Researcher: The target is the ribonuclease VapC from Actinomycetes.

Target sequence: MVTYYYLDSSVAVRIVLGHSSSAAQWFDSTTGRDDDRVVSSRILRTEITRVLRRESLPVTVRDQVLDYVDTIPLDHAVLQEAEAIIPHIRTLDAIHLASALRSGLEDLAVVTHDTTMKSVAAAIGFRITDPVG

Starting minibinder: GKEELYERFEAIFDIPREEFEAFYAEELPGRFDPDEPVTIEQLPAAIDAYAEWLEELAAREEAAQ

Predicted structure:
């Protein structure tokens, strides 16, 4: 019925900065359908804001993505699980995977362009989509 | 404490020490005791405060122009 897409920073940042037209087209198409929902961690807001400030772009540019993304709460349980996942991935990637796992969403694909995230998410059992290519 | 919080923020965001110090001084006095352990329950609120602080900085920079 509803398909969920967990958007990680590798894709979201490329959309915001205009670095991937295919990811932007995927995002526009997906968020325009009632059958699809894009979700992510609350931490994505911080990640995008840091990137926009580094690039000297207005923080309001983030609304192009964040206004269309449903937020999974970031709480202590997510952070504890992220710490447990880590054999060799970045803390931020672990937070995203933990958020996806704790969401309880059954029809969920992880949307990422990061090869390490693809590998770890697939090993956990997630479907993977890479709209960047 | 403050040093523990910095270690967590550095691991998550790769934040420069100077930026963390400014954030801490502006947003976190009274929210965290610098001499007490930071609990895992407090960390999400600190992360949200950091996002808000970055937004406030951006607004100040726009107003100064």
């Amino acid at each position: 019925m509803v398909t969920y897409y967990y958007l990680d920073s590798s894709v979201a940042v490329r959309i915001v900065l205009g670095h991937s037209s295919s990811a932007a087209q995927w995002f526009d198409s997906t968020t325009g359908r009632d059958d699809d929902r894009v979700v992510s961690s609350r931490i994505l807001r911080t990640e995008i804001t840091r990137v926009l400030r580094r690039e000297s772009l207005p923080v309001t540019v983030r609304d192009q993505v964040l206004d269309y993304v449903d937020t999974i709460p970031l709480d202590h349980a997510v952070l504890q699980e992220a710490e447990a996942i880590i054999p060799h991935i970045r803390t931020l990637d672990a937070i995203h995977l933990a958020s996806a796992l704790r969401s309880g969403l059954e029809d969920l694909a992880v949307v990422t362009h990061d090869t390490t995230m693809k590998s770890v998410a697939a090993a956990i059992g997630f479907r993977i989509t890479d709209p960047v290519g | 404490g403050k040093e523990e919080l910095y270690e967590r923020f550095e691991a998550i965001f790769d934040i420069p020490r100077e930026e963390f110090e400014a954030f801490y001084a502006e947003e976190l006095p009274g929210r965290f005791d610098p001499d007490e352990p930071v609990t895992i329950e407090q960390l999400p609120a600190a992360i949200d405060a950091y996002a808000e602080w970055l937004e406030e900085l951006a607004a100040r920079e726009e107003a100064a122009q």

Modeller: Every structure and binding effect discussed here is a computed prediction, not a measurement.

Researcher: The first step changes the binder's leucine 57 to glycine and glutamate 61 to tyrosine. Does that outperform the starting design, our template?

Modeller: No, it is predicted to bind far worse, with no reliable placement on the target. In the template's third helix, Leu57 rests against the target's Arg53 and Glu61 forms a salt bridge with it. Glycine has no side chain and tyrosine no charge, so both contacts are probably lost.

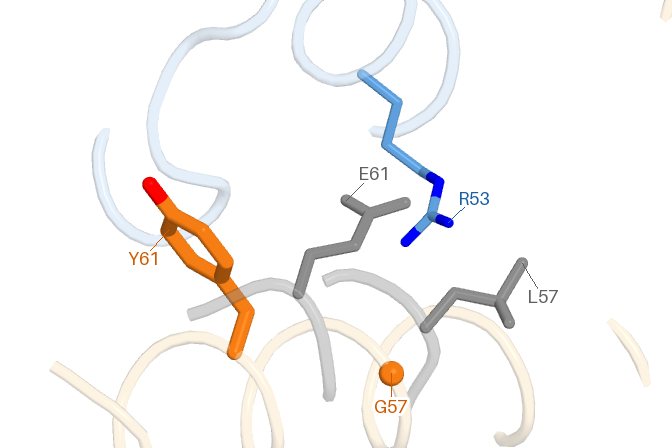
Leucine 57 to glycine and glutamate 61 to tyrosine beside target Arg53, with old side chains gray, new ones orange and target residues blue. In every panel, a dashed line is a polar contact in that particular model; the text goes by what most predictions agree on, which may be fewer bonds.

Researcher: With proline 44 to asparagine and leucine 57 to phenylalanine, is binding tighter or looser?

Modeller: Much looser, by prediction, and the pose is uncertain. The binder's Pro44, also in the third helix, lies against target Leu74, Asp75 and Leu79. Polar asparagine may suit those leucines poorly, or phenylalanine may crowd target Arg53.

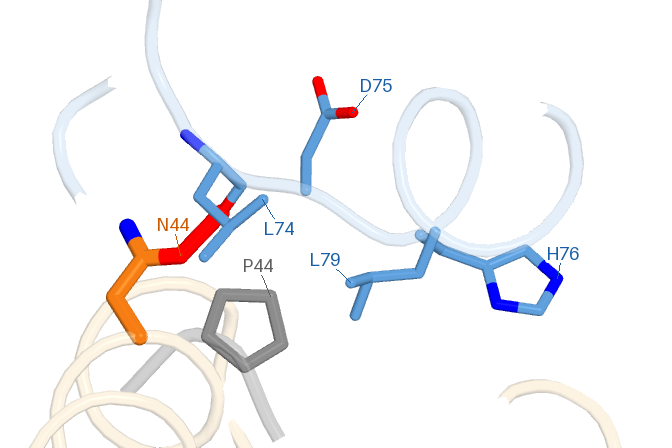
Proline 44 to asparagine, with target Leu74, Asp75, His76 and Leu79.

Researcher: Were the binder to carry isoleucine 47 to serine and glutamate 52 to phenylalanine, how would it fare?

Modeller: Likely far worse than the template, with no dependable complex. The binder's Ile47 covers target Leu74, while its Glu52 only grazes target Arg45. The replacements remove a hydrophobic side chain and a negative charge near an arginine, and either could matter.

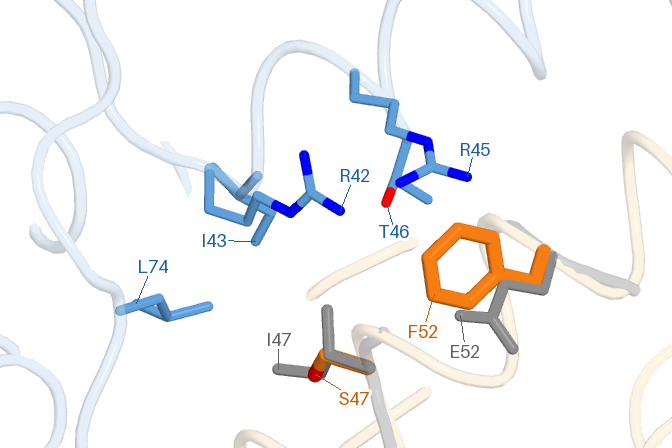
Isoleucine 47 to serine and glutamate 52 to phenylalanine, overlaid on the template's pose near target Arg45 and Leu74.

Researcher: Does phenylalanine 13 to leucine with aspartate 14 to glycine beat the template?

Modeller: No, predicted binding falls sharply and no clear pose emerges. Phe13, in the binder's first helix, nestles against target Ile43, Thr46 and Arg50, and its backbone hydrogen-bonds to that arginine. Leucine may fill the space less well, while glycine could loosen the following loop, where Asp14 brushes target Arg50.

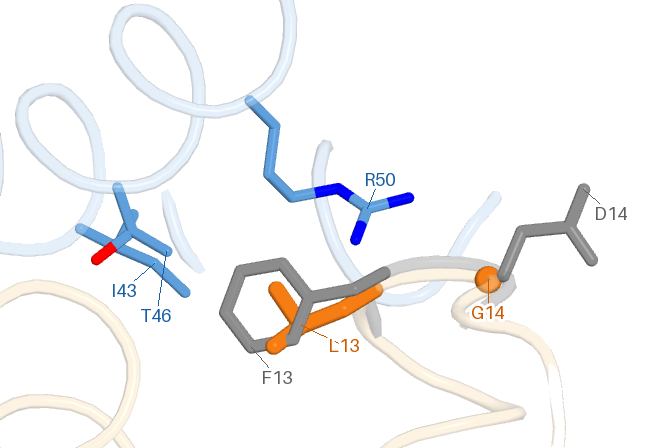
Phenylalanine 13 to leucine and aspartate 14 to glycine, overlaid on the template's pose by target Ile43, Thr46 and Arg50.

Researcher: Do alanine 11 to phenylalanine and phenylalanine 13 to proline tighten or loosen binding?

Modeller: They are expected to loosen it greatly, leaving the placement unresolved. The binder's Ala11 only just reaches target Thr91, and there may be no room for a ring. Proline removes the aromatic side chain at 13 and could distort the backbone that bonds to target Arg50.

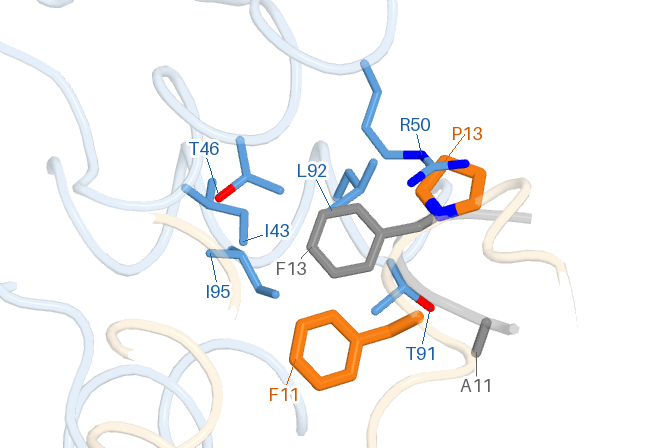
Alanine 11 to phenylalanine and phenylalanine 13 to proline, with target Ile43, Thr46, Arg50 and Thr91.

Researcher: How would phenylalanine 13 to tryptophan fare alongside glutamate 19 to isoleucine?

Modeller: Likely far worse, with no trustworthy pose. Tryptophan stays aromatic but may be too large for Phe13's site. Isoleucine also cannot make the salt bridge that Glu19, in the binder's second helix, forms with target Arg50.

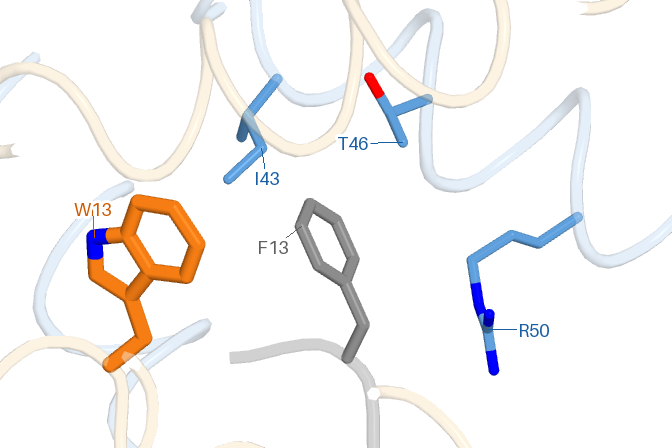
Phenylalanine 13 to tryptophan, overlaid on the template's pose by target Ile43, Thr46 and Arg50.

Researcher: Does leucine 54 to tyrosine with glutamate 55 to lysine outperform the template?

Modeller: No, it underperforms badly in the prediction and finds no definite position. The binder's Leu54 contacts target Thr49 and Arg53, and its Glu55 pairs with target Arg45 and Arg62. Lysine would plausibly repel those arginines, though the bulkier tyrosine may contribute.

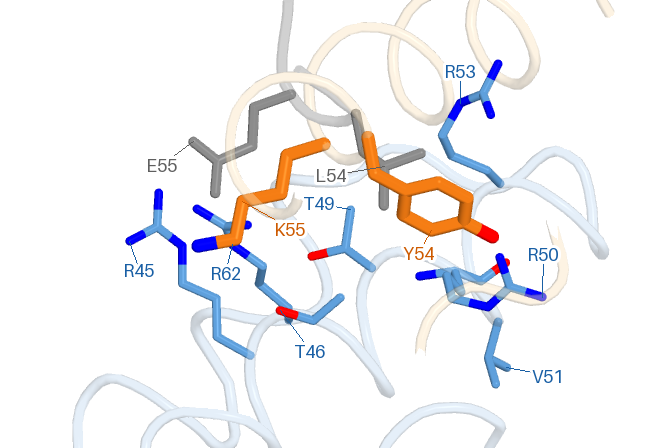
Leucine 54 to tyrosine and glutamate 55 to lysine, overlaid on the template's pose near target Arg45, Thr49, Arg53 and Arg62.

Researcher: Is binding tighter or looser with phenylalanine 13 to leucine and glutamate 41 to histidine?

Modeller: Far looser, as modelled, without a credible pose. The binder's Glu41 leans on target His76, a contact histidine may not reproduce. Both variants with Leu13 fare poorly, which suggests the phenyl ring matters, although each carries a second replacement.

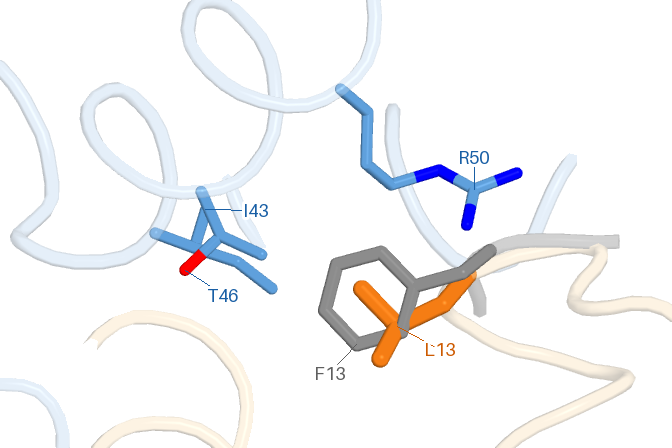
Phenylalanine 13 to leucine, overlaid on the template's pose by target Ile43, Thr46 and Arg50.

Researcher: Were the binder to carry glutamate 41 to arginine and alanine 51 to serine, how would it compare?

Modeller: Likely worse, and its placement is doubtful. Arginine reverses the charge beside target His76. The binder's Ala51 has only glancing contact with target Arg45 and Thr46, and serine is more polar and less helix-friendly. The contacts do not single out a cause.

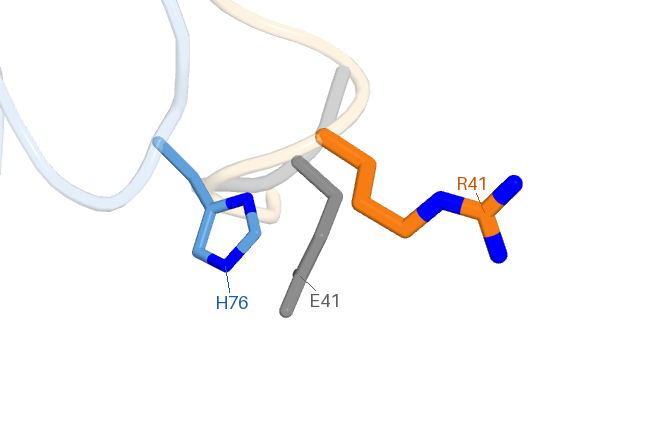
Glutamate 41 to arginine, overlaid on the template's pose beside target His76.

Researcher: Does glutamate 55 to aspartate with glutamate 61 to aspartate outperform the template?

Modeller: Yes, it is predicted to bind better, and it becomes the template. The binder's Asp55 keeps the salt bridges to target Arg45 and Arg62, and its Asp61 keeps the one to Arg53. Shorter side chains may sacrifice less freedom on binding. The contacts alone don't explain the gain, since binder position 55 stops packing against target Arg62, and binder Leu54 leaves target Thr49.

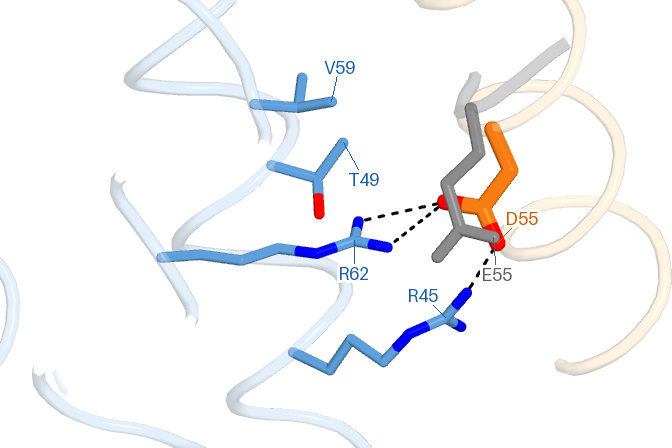
Glutamate 55 to aspartate, with target Arg45, Thr49, Val59 and Arg62.

Researcher: From there, do alanine 11 to valine and aspartate 61 to threonine tighten or loosen binding?

Modeller: Predicted binding is much looser, with no settled pose. Neutral threonine cannot keep Asp61's salt bridge to target Arg53. The binder's Ala11 skims target Thr91 and Leu92, and branched valine may fit that spot, or the helix, less well.

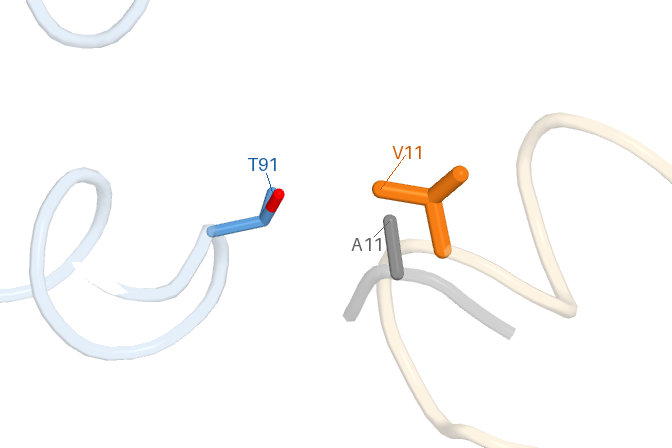
Alanine 11 to valine, beside target Thr91.

Researcher: How would arginine 8 to asparagine and isoleucine 47 to glutamate fare?

Modeller: Likely far worse, with the complex left uncertain. The binder's Arg8 starts out salt-bridged to target Glu83 but hardly reaches it in this template. I would sooner suspect the charge placed where Ile47 meets hydrophobic target Leu74, though the effects cannot be separated.

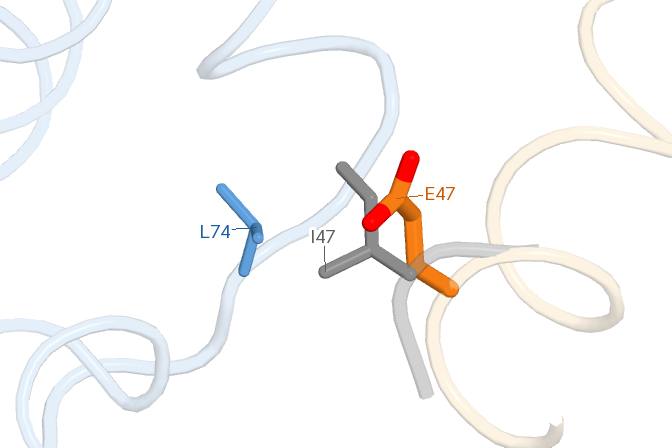
Isoleucine 47 to glutamate, overlaid on the template's pose beside target Leu74.

Researcher: Does isoleucine 40 to histidine with proline 44 to threonine beat the template?

Modeller: No, it is computed to bind far worse and has no convincing pose. The binder's Ile40 sits against target Leu79 and Gln80, and its Pro44 against Asp75 and Leu79. Both replacements bring polar groups to that leucine, probably spoiling a hydrophobic contact.

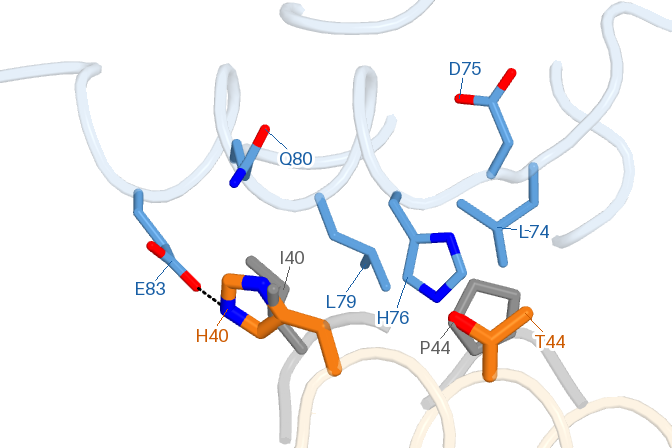
Isoleucine 40 to histidine and proline 44 to threonine, with target Asp75, Leu79 and Gln80.

Researcher: With proline 44 to valine and alanine 51 to methionine, is binding tighter or looser?

Modeller: Tighter, according to the prediction, so this is the new template. The binder's Val44 retains target Asp75 and Leu79 and adds His76, while staying nonpolar, unlike asparagine or threonine. Its Met51 packs against target Arg42, Ile43 and Thr46, apparently filling space that alanine leaves open. Either replacement could drive the gain.

Elsewhere, binder Glu19 pairs with target Arg50 again, Leu54 regains target Thr49, and Asp55 takes over target Arg42 from Asp48. In exchange, binder Ile47 and Tyr50 stop packing on target Leu74 and Arg50, respectively.

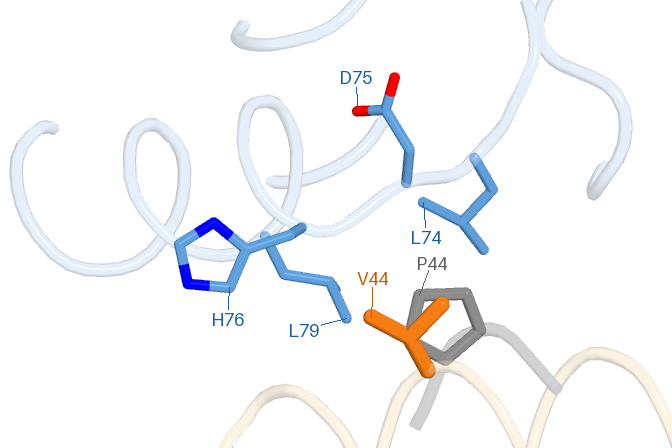
Proline 44 to valine, with target Leu74, Asp75, His76 and Leu79.

Researcher: Were that template to carry tyrosine 50 to histidine and glutamate 62 to leucine, how would it fare?

Modeller: Likely far worse, with no reliable docking. The binder's Tyr50 touches target Thr46 and hydrogen-bonds to Arg50, which the shorter histidine may not reach. Its Glu62 contacts target Pro58 and Val59 and bonds to the latter's backbone, something leucine's side chain cannot do.

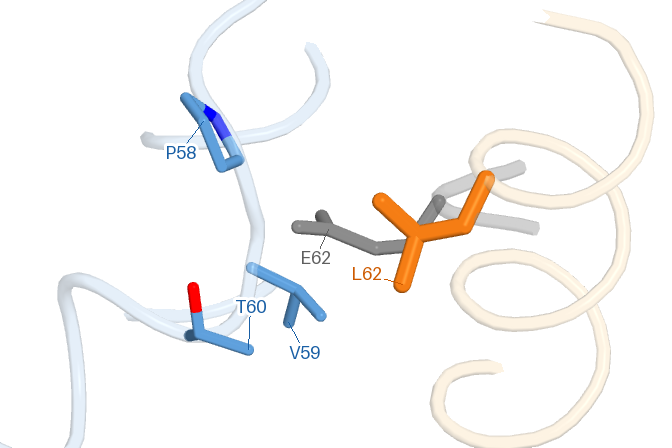
Glutamate 62 to leucine, with target Pro58, Val59 and Thr60.

Researcher: Does glutamate 19 to tyrosine with methionine 51 to glutamate outperform the template?

Modeller: No, modelled binding is far weaker and the pose unclear. Tyrosine removes the charge that pairs with target Arg50. Glutamate at 51 might seem to suit target Arg42, but it would also put a charge against Ile43, where methionine offers a nonpolar surface.

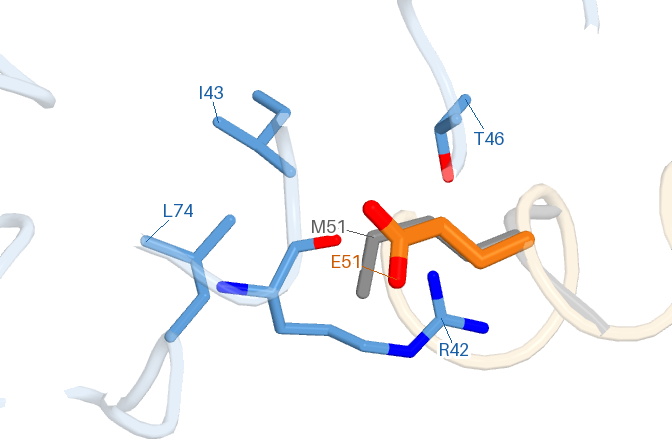
Methionine 51 to glutamate, overlaid on the template's pose by target Arg42, Ile43 and Thr46.

Researcher: Is binding tighter or looser with alanine 11 to leucine and aspartate 55 to asparagine?

Modeller: It is predicted to be much looser, with no firm placement. Asparagine resembles the binder's Asp55 in shape but lacks the charge that engages target Arg42, Arg45 and Arg62. That is a plausible cause, though leucine may also crowd target Thr91 and Leu92.

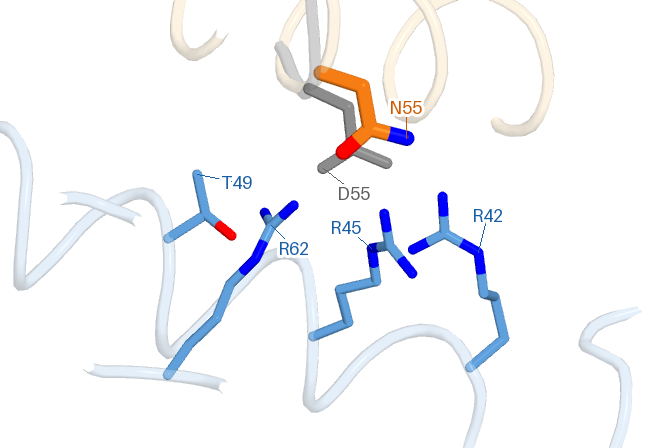
Aspartate 55 to asparagine, overlaid on the template's pose among target Arg42, Arg45 and Arg62.

Researcher: How would the binder fare with aspartate 48 to asparagine and aspartate 61 to glutamate?

Modeller: Likely better than the template, so both replacements are kept. The binder's Asp48 scarcely meets target Leu74, whereas Asn48 hydrogen-bonds to its backbone, perhaps because an amide can donate a hydrogen. Glu61 restores the starting residue and keeps the salt bridge to target Arg53. Binder Asp55 gains packing on target Arg45, while binder Glu62 loses its bond to target Val59. Neither replacement can be credited alone.

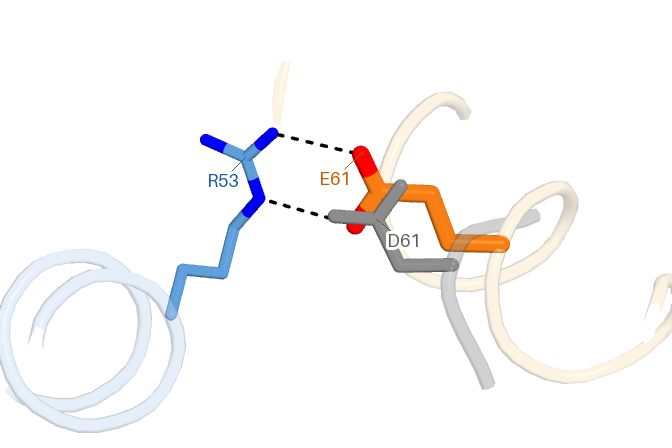
Aspartate 61 to glutamate, beside target Arg53.

Researcher: Which design is best overall?

Modeller: This last one, which is predicted to bind far better than the start and has a confidently modelled interface. It carries proline 44 to valine, aspartate 48 to asparagine, alanine 51 to methionine and glutamate 55 to aspartate.

Final sequence: GKEELYERFEAIFDIPREEFEAFYAEELPGRFDPDEPVTIEQLVAAINAYMEWLDELAAREEAAQ

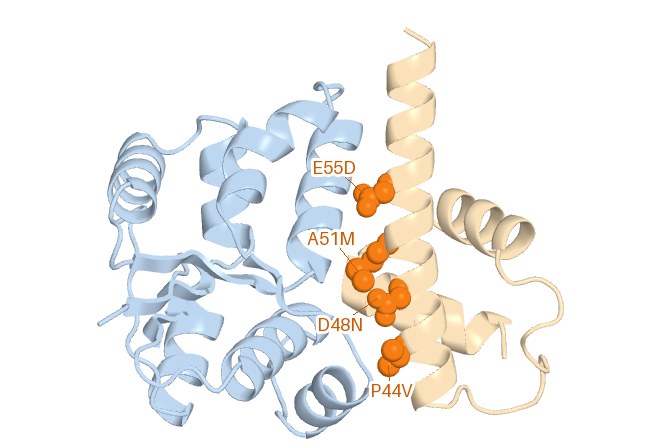
The whole final complex, with the target pale blue, the binder pale orange and side chains that differ from the start as orange spheres.

Researcher: What does this target want from a binder?

Modeller: The predictions favor acidic side chains facing its arginines: binder Asp55 for target Arg42, Arg45 and Arg62, Glu19 for Arg50, and either acid at 61 for Arg53. They favor phenylalanine at binder position 13 and methionine at 51 against target Ile43 and Thr46, with Tyr50 bonding to target Arg50 and leucines at 54 and 57 against target Arg53. Around target Leu79 they prefer nonpolar residues, such as binder Ile40 and Val44, with Asn48 nearby bonding to the backbone of target Leu74.

They disfavor neutralizing or reversing the acids at 19, 55 and 61, replacing Phe13, enlarging Ala11, and putting polar groups at 40, 44, 47 or 51. Since every step pairs two replacements, each preference remains an inference.